# Antibody Fv variants against a HicA family toxin

The target is a bacterial type II toxin-antitoxin system HicA family toxin.

Target sequence: MKVSELRRLLSHNDILLKREGGNHDLYFSPLTGRTFPVSRHKTEELAAGTLAAILRQAGLEKTEVS

Starting Fv, numbered sequentially along each chain: VH: EVQLVESGGGLVQPGGSLRLSCAASGFKYPLPTIHWVRQAPGKGLEWVASIYPRNGATSYADSVKGRFTISADTSKNTAYLQMNSLRAEDTAVYYCARIPNTEDTPGAYFAYWGQGTLVTVSS VL: DIQMTQSPSSLSASVGDRVTITCRASQSEDGGLAWYQQKPGKAPKLLIYSDNTLASGVPSRFSGSRSGTDFTLTISSLQPEDFATYYCQQLDFDSLIYTFGQGTKVEIK

In silico complex, binder last:
Amino acid sequence: MKVSELRRLLSHNDILLKREGGNHDLYFSPLTGRTFPVSRHKTEELAAGTLAAILRQAGLEKTEVS
Amino acid sequence: EVQLVESGGGLVQPGGSLRLSCAASGFKYPLPTIHWVRQAPGKGLEWVASIYPRNGATSYADSVKGRFTISADTSKNTAYLQMNSLRAEDTAVYYCARIPNTEDTPGAYFAYWGQGTLVTVSS
Amino acid sequence: DIQMTQSPSSLSASVGDRVTITCRASQSEDGGLAWYQQKPGKAPKLLIYSDNTLASGVPSRFSGSRSGTDFTLTISSLQPEDFATYYCQQLDFDSLIYTFGQGTKVEIK
């Protein structure tokens, strides 16, 4: 999954952009109450472990697993 | 052509109840997160409540906790605000509002607003 | 809880004037601040988000800035259609409470 695809998924599920950074943006999930970084490099492929960790922190883990 | 349409406002006595509806249309996705913001006559904006339909999470302003309940029916793309134990200070225009859900404008701010529905709590 | 203190409460200005409205947060917050315009009888309209990013269709005479917990909305050359009330807004990410400033009414003199 590319970073651009992940960012679209987060947006579609109302995960909030909290703060812009240099290489990463901070996102906040109203579902989990967690803040987590997401790469700004939209064409980068995400490692499976990184993707899984982001989805868990966002509260979207069941969306991808089911 | 995103639209949010509130309904259910009216005149009610103190201690009474009223249920507002917010019908959402023109969104590309299932019922989005919905927020209620109110404005007393001649006064400023006050956030009231939010619902996140994906998991049903809710949040409320302290001024309405225990009296107001926000809910959603995703099959109808509609959110509701059940207002109980109404007080004179609840008199306001009630707006439903929506944060953006596109990659171009993410964030914690209200990009979409309905027209408002007036609630008057008076003896 | 973040409280937003907006100043001035109202101002009168002439067409062409530079207008500045200030919003102060009671505590530091990582999240961006938004500005809204509201005309009588209408719902609020988003002007600025993330401190300084113009919403779609908003004229370039509007700008926003941040210095610590102080936030500023500037209208570089006031136009007749800018007669409105302006509100700032933030989210407290710890409590999930959205907070608005009290508003600033801009009157055309």
């Amino acid at each position: 999954m590319k970073v651009s695809e992940l960012r679209r998924l987060l947006s579609h599920n109302d995960i909030l952009l909290k703060r812009e950074g240099g290489n990463h943006d901070l996102y906040f999930s109203p579902l989990t109450g967690r803040t987590f970084p997401v790469s700004r490099h939209k064409t980068e492929e995400l490692a499976a472990g990184t993707l899984a960790a982001i989805l868990r922190q966002a509260g979207l883990e069941k969306t991808e697993v089911s | 052509e995103v639209q949010l349409v509130e309904s259910g406002g009216g005149l009610v006595q103190p201690g009474g109840s009223l249920r507002l509806s917010c019908a959402a249309s023109g969104f590309k996705y299932p019922l989005p997160t919905i927020h209620w913001v109110r404005q007393a006559p001649g006064k400023g904006l006050e956030w009231v409540a939010s619902i996140y339909p994906r998991n049903g999470a809710t949040s409320y302003a302290d001024s309405v906790k225990g009296r107001f309940t926000i809910s959603a029916d995703t099959s109808k793309n509609t959110a509701y605000l059940q207002m109980n134990s109404l007080r004179a200070e609840d008199t306001a225009v009630y707006y439903c509002a929506r944060i953006p859900n596109t990659e171009d404008t993410p964030g914690a701010y209200f990009a979409y607003w309905g027209q408002g529905t007036l609630v008057t709590v008076s003896s | 809880d973040i409280q937003m203190t907006q100043s001035p409460s109202s101002l009168s200005a002439s067409v062409g004037d530079r207008v500045t409205i200030t919003c102060r947060a009671s505590q530091s917050e990582d999240g961006g601040l938004a500005w809204y315009q509201q005309k009588p009888g209408k719902a609020p309209k988003l002007l600025i988000y993330s401190d300084n990013t113009l919403a779609s269709g908003v004229p370039s005479r509007f700008s926003g800035s941040r210095s610590g917990t102080d936030f500023t909305l500037t209208i570089s050359s006031l136009q007749p259609e800018d007669f409105a009330t302006y509100y700032c807004q933030q989210l407290d990410f710890d409590s999930l409470i959205y907070t608005f400033g009290q508003g600033t009414k801009v009157e055309i003199k």

Every structure and binding outcome here comes from computation, with nothing measured.

## Variant 1

Per the model, heavy Y52D, R54F, N55S and E103D probably lower affinity sharply relative to the starting design, the current lead. In the lead, heavy Tyr52 and Asn55 rest against target Pro30 and Leu31, Arg54 hydrogen-bonds to target Asn13 and Thr63, and the Glu103 backbone bonds to target Ser11. The variant has no reliable placement, though shrinking Tyr52 and removing the Arg54 donors may weaken CDR-H2's hold.

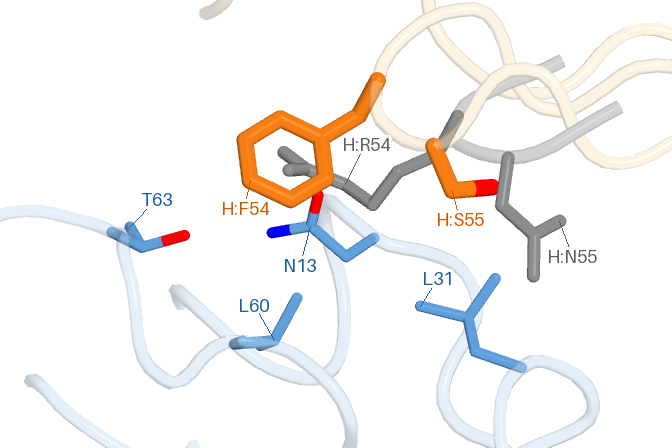
Heavy R54F and N55S near target Asn13, Leu31, Leu60 and Thr63, with old side chains gray, new ones orange and target residues blue. Dashes in these pictures mark polar contacts in a single prediction; a bond that most other predictions lack is treated as absent in the text.

## Variant 2

Heavy Y52D and I99R with light E29N and Y98A are a predicted loss for binding. Heavy Asp52 only grazes target Leu31, giving up tyrosine's contact with Pro30. Heavy Arg99 lies against target Leu16 and does not pair with Asp14, which isoleucine covered. Neither new light residue holds a contact. Lost nonpolar cover around target Asp14 and Pro30 may be the cost.

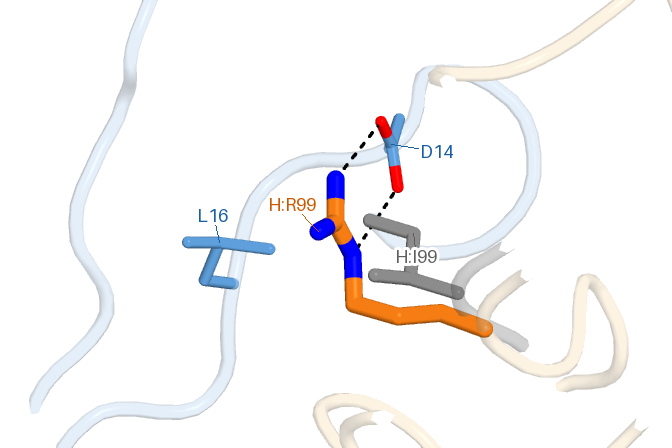
Heavy I99R with target Asp14 and Leu16.

## Variant 3

The variant with heavy Y52F, R54F and R98Q and light D30A behaves as a compromised binder in the model. Both phenylalanines find partners: heavy Phe52 meets target Asp14 and Pro30, and Phe54 meets Asn13 and Leu60. However, heavy Gln98 gives up the salt bridge to target Asp14, and light Ala30 retreats from target Lys18. The new ring contacts apparently cannot repay the polar losses.

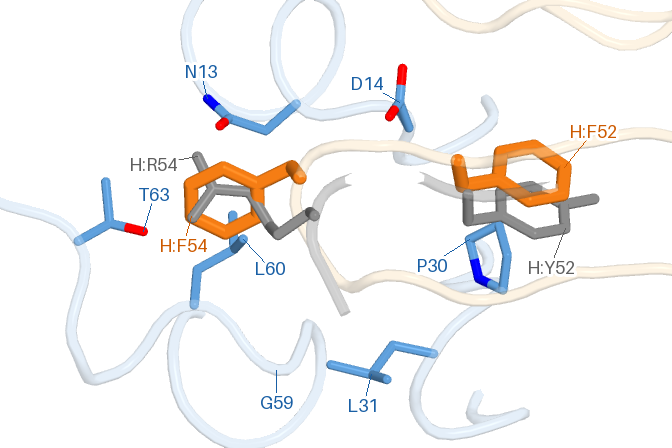
Heavy R54F and Y52F near target Asn13, Asp14, Pro30, Leu31 and Leu60.

## Variant 4

With heavy T33A, R54K and T102D and light G31P applied, predicted binding is roughly maintained, and the lead stays. Heavy Ala33 keeps only the backbone hydrogen bond to target Asp14, and Asp102 loses the one to Ser11. Light Pro31, like glycine, just brushes target Lys18. New salt bridges, from heavy Lys54 to target Glu64 and heavy Glu103 to target Arg8, may offset the lost hydrogen bonds.

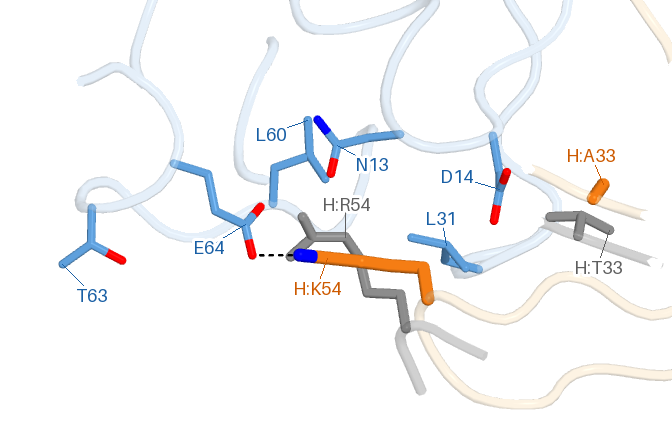
Heavy R54K and T33A near target Asn13, Asp14, Leu31 and Glu64.

## Variant 5

Heavy Y29L, G107Y and A108E with light Y98I probably cut modelled affinity steeply. The model cannot place this variant with confidence. Heavy Gly107 and Ala108 sit at the edge of target Leu16 and Leu17, where a bulky ring and a carboxylate may fit poorly. Heavy Tyr29 also loses the ring that lay against target His12.

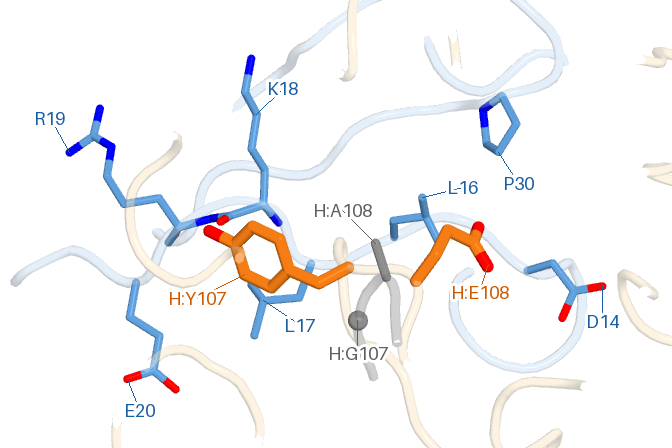
Heavy G107Y and A108E, laid onto the earlier design's pose, near target Leu16, Leu17 and Lys18.

## Variant 6

Heavy R54K with light F93M is a computed loss for binding. Heavy Lys54 again trades hydrogen bonds to target Asn13 and Thr63 for a salt bridge with Glu64. Light Met93 covers the same target patch as phenylalanine: Leu16, Lys18 and Phe28. The contacts do not clearly explain the decline.

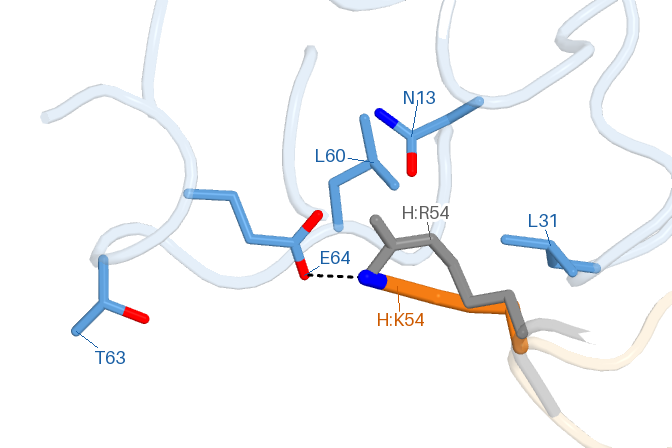
Heavy R54K with target Asn13, Leu31, Thr63 and Glu64.

## Variant 7

The variant with heavy R54D, I99Y and N101R and light G31L is modelled as a badly compromised binder. No dependable complex emerges. Heavy Asp54 puts negative charge where lysine could reach target Glu64, so repulsion is plausible. The other mutations add bulk beside target His12, Asp14 and Lys18.

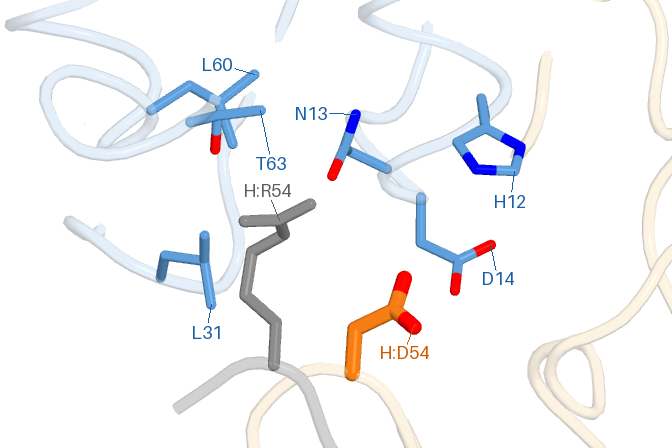
Heavy R54D near target Asn13, Leu31, Leu60 and Thr63.

## Variant 8

With heavy Y29K and light E29R, D30N and L91P applied, binding is expected to be reduced. Heavy Lys29 still reaches target His12, while light Pro91 loses a faint contact with target Leu16. Light Asn30 leaves target Lys18 to hydrogen-bond with Arg19, which light Arg29 skims. CDR-L1 thus turns more positive opposite basic target residues, a likely mismatch.

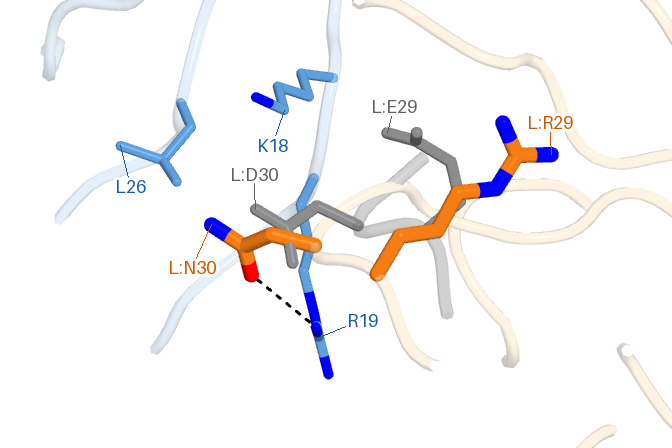
Light D30N and E29R near target Lys18, Arg19 and Leu26.

## Variant 9

Per the model, heavy Y29F and T33L with light F93R and Y98G probably lower affinity severely. The binding mode is unresolved. Light Arg93 would bring positive charge to the largely nonpolar patch beside target Lys18, and heavy Leu33 replaces a hydroxyl bonded to target Asp14 with a larger group. Either could hurt.

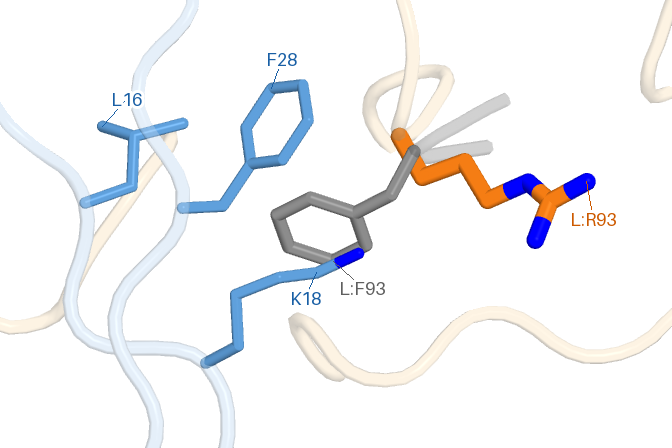
Light F93R with target Leu16, Lys18 and Phe28.

## Variant 10

Heavy L31I, R54K and N101Q with light E29I are a predicted gain for binding, and this variant becomes the current lead. Where heavy Asn101 made only glancing contact, Gln101 rests on target His12 and forms backbone hydrogen bonds with Ser11 and His12. Heavy Lys54 pairs with target Glu64, and light Asp30 gains a salt bridge to target Lys18. Neither isoleucine engages much. Since R54K also appeared in variants 4 and 6, the gain probably depends on its companions.

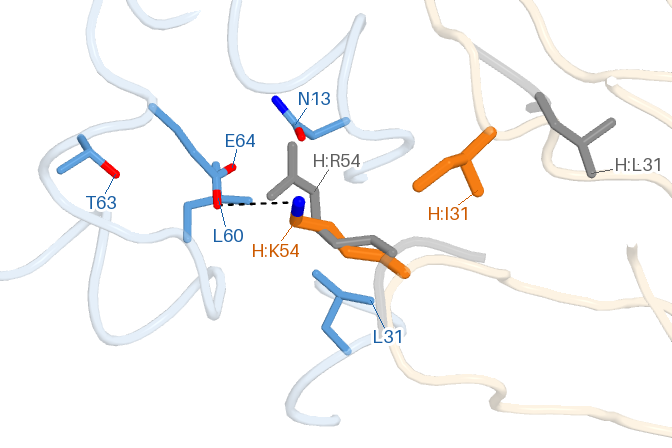
Heavy R54K and L31I near target Asn13, Leu31, Thr63 and Glu64.

## Variant 11

The variant with heavy Y29N, E103R and P106E and light D30L behaves as a much weaker binder in the prediction. Heavy Asn29 gains a hydrogen bond to the target His12 backbone, and Glu106 bonds with target Arg7 and Tyr27. But heavy Arg103 sits close to target Arg8, and light Leu30 forfeits the salt bridge to target Lys18. Poor charge matching seems to outweigh the additions.

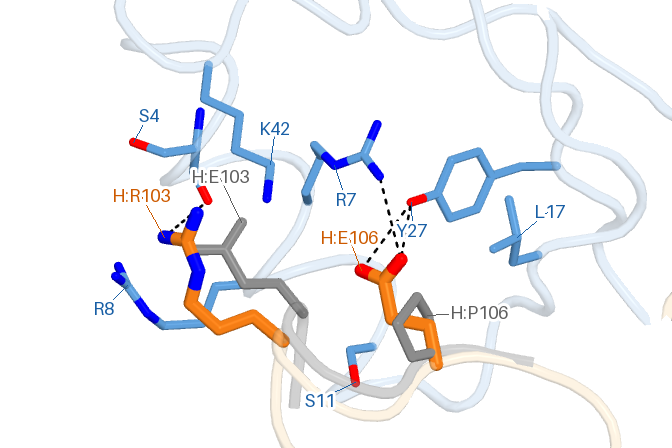
Heavy P106E and E103R near target Arg7, Arg8, Leu17 and Tyr27.

## Variant 12

With heavy T33V, Y52R and T105V and light F93M applied, predicted binding is enhanced, making this the current lead. Heavy Arg52 keeps tyrosine's contact with target Pro30, extends to Leu31 and forms a salt bridge with Asp14. Heavy Val33 still covers target Asp14, Val105 grazes target Ser11, and light Met93 keeps phenylalanine's partners.

The binder also shifts: light Asp30 switches its salt bridge to target Arg19, and light Gly31 bonds backbone to backbone with target Lys18. Arg52 is a plausible contributor, offering both a nonpolar stem and a matching charge, but it is not tested alone.

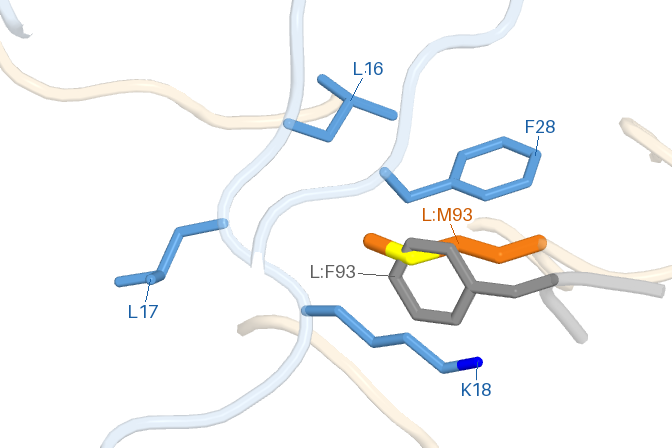
Light F93M with target Leu16, Leu17, Lys18 and Phe28.

## Variant 13

Heavy K54R with light L91F, L96R and Y98A probably lowers computed affinity by a wide margin. The model finds no trustworthy docking. Heavy Arg54 was tolerated in the starting design, so suspicion falls more on CDR-L3. There, Arg96 replaces a leucine resting on target Pro30, Phe91 adds bulk near target Leu16, and Ala98 removes a ring near target Asp14.

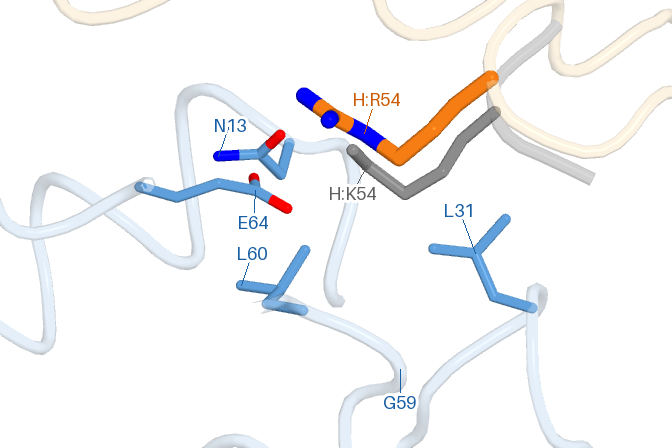
Heavy K54R, laid onto the earlier design's pose, near target Leu31, Leu60 and Glu64.

## Variant 14

Heavy P32A with A57V is a modelled gain for binding and becomes the current lead. Heavy Ala32 keeps only target Asn13 of proline's partners, dropping His12 and Asp14, while Val57 comes just within reach of target Pro30 and Leu31. The benefit may be indirect, as neighbors settle in: heavy Asn55 against target Leu31, Ile99 against target His12, and Tyr109 against target Leu16.

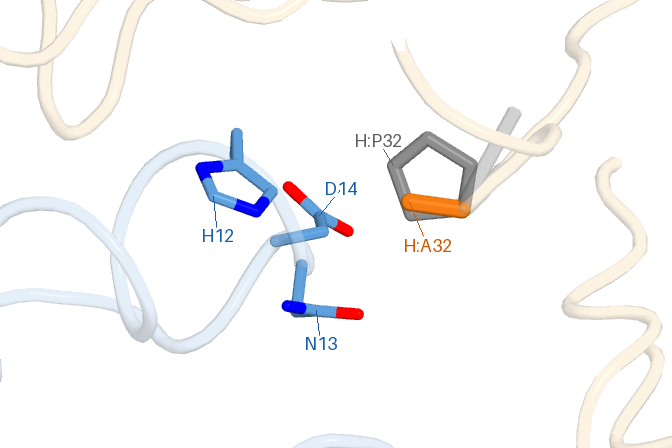
Heavy P32A with target His12, Asn13 and Asp14.

## Variant 15

The variant with heavy Y29H, R52L and P100Y and light G31Q is predicted to be a severely compromised binder. Heavy Leu52 touches target Asp14 and Pro30 but cannot form the salt bridge, and light Gln31 loses the backbone bond to target Lys18. Heavy His29 stays on target His12, and Tyr100 finds no partner. The binder shifts, and new CDR-H3 hydrogen bonds apparently fail to compensate.

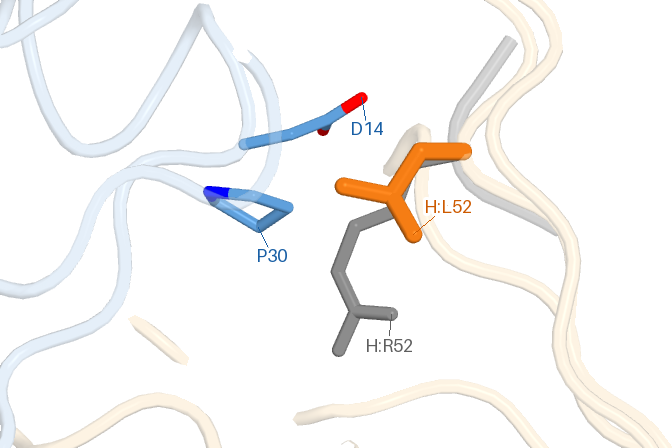
Heavy R52L with target Asp14 and Pro30, the old binder laid onto the new pose.

## Variant 16

With heavy Y29F, I99L and D104P and light M93Y applied, binding is expected to be greatly reduced. Light Tyr93 adds a hydrogen bond to the target Leu17 backbone, and heavy Pro104 meets target Ser11 and Tyr27. Yet the binder moves: heavy Phe29 and Leu99 both leave target His12, and heavy Arg52 loses target Pro30 and its Asp14 salt bridge. These central contacts likely matter more than the new ones.

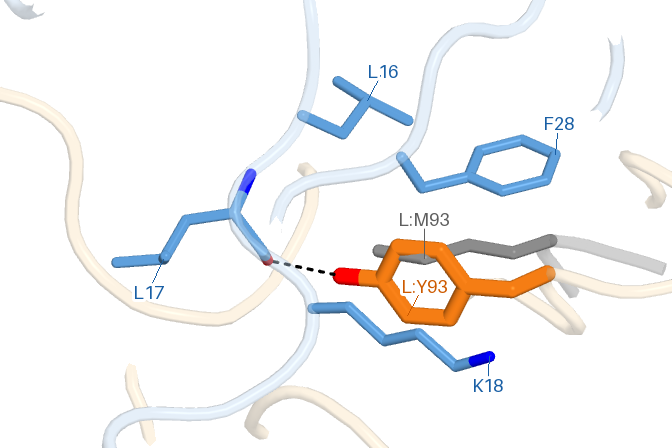
Light M93Y with target Leu16, Leu17, Lys18 and Phe28.

## Variant 17

Per the model, heavy Y29V, P100E and Y109E with light G31L probably lower affinity drastically. No convincing complex forms. The mutations strip aromatic rings from target His12 and Leu16, add a carboxylate near His12, and place a side chain where light Gly31 bonded to the target Lys18 backbone. Their separate effects are unknown.

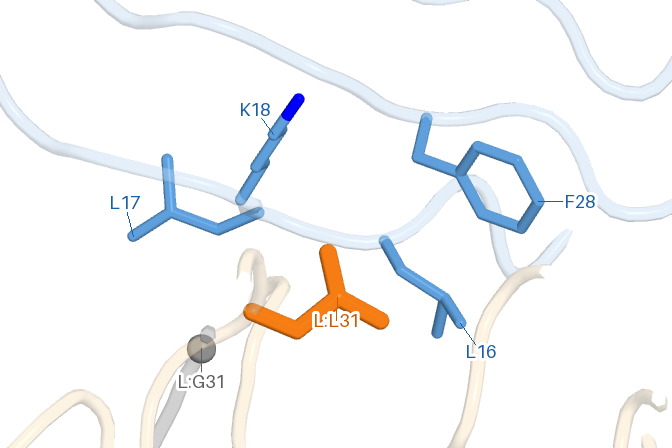
Light G31L near target Leu16, Leu17, Lys18 and Phe28.

## Final design

Variant 14 is the best overall, with a confidently modelled interface and far better predicted binding than the start. It carries heavy L31I, P32A, T33V, Y52R, R54K, A57V, N101Q and T105V, plus light E29I and F93M.

Final sequence: VH: EVQLVESGGGLVQPGGSLRLSCAASGFKYPIAVIHWVRQAPGKGLEWVASIRPKNGVTSYADSVKGRFTISADTSKNTAYLQMNSLRAEDTAVYYCARIPQTEDVPGAYFAYWGQGTLVTVSS VL: DIQMTQSPSSLSASVGDRVTITCRASQSIDGGLAWYQQKPGKAPKLLIYSDNTLASGVPSRFSGSRSGTDFTLTISSLQPEDFATYYCQQLDMDSLIYTFGQGTKVEIK

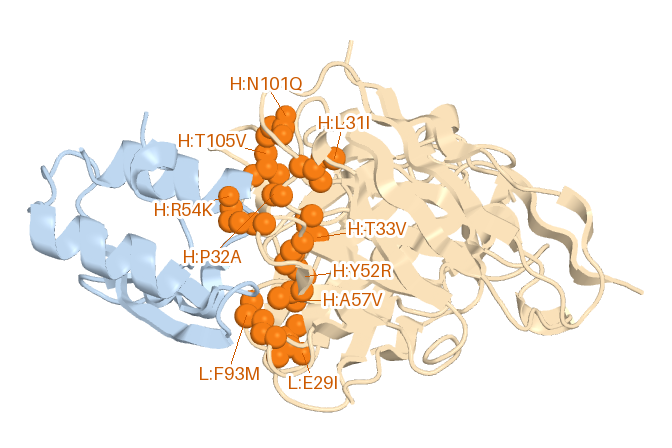
The final complex, with the target pale blue, the binder pale orange and side chains that differ from the start as orange spheres.

## What this target wants

The predictions favor matched charges around nonpolar contacts, though every mutation was tried in combination. Positive side chains at heavy 52 and 54 pair with target Asp14 and Glu64 while their stems cover the Pro30, Leu31 and Leu60 surface. Acidic ones at heavy 103 and light 30 meet target Arg8 and Arg19.

Among the nonpolar contacts, the model favors heavy Tyr29 and Ile99 at target His12, and compact heavy Ala32 and Val33 at Asn13 and Asp14. Heavy Tyr109 and light Leu91 and Met93 gather around target Leu16, with Met93 also reaching Lys18 and Phe28, while light Leu96 covers Pro30. Light Gly31 supplies a backbone bond to target Lys18.

The predictions argue against acids at heavy 52 or 54, positive charge facing target Arg8, Lys18 or Arg19, charged replacements for the nonpolar contacts, and bulky residues at light 31 or heavy 107. Every variant that replaced heavy Tyr29 or light Tyr98 fared worse, so both are best kept, even though Tyr98 makes little direct contact.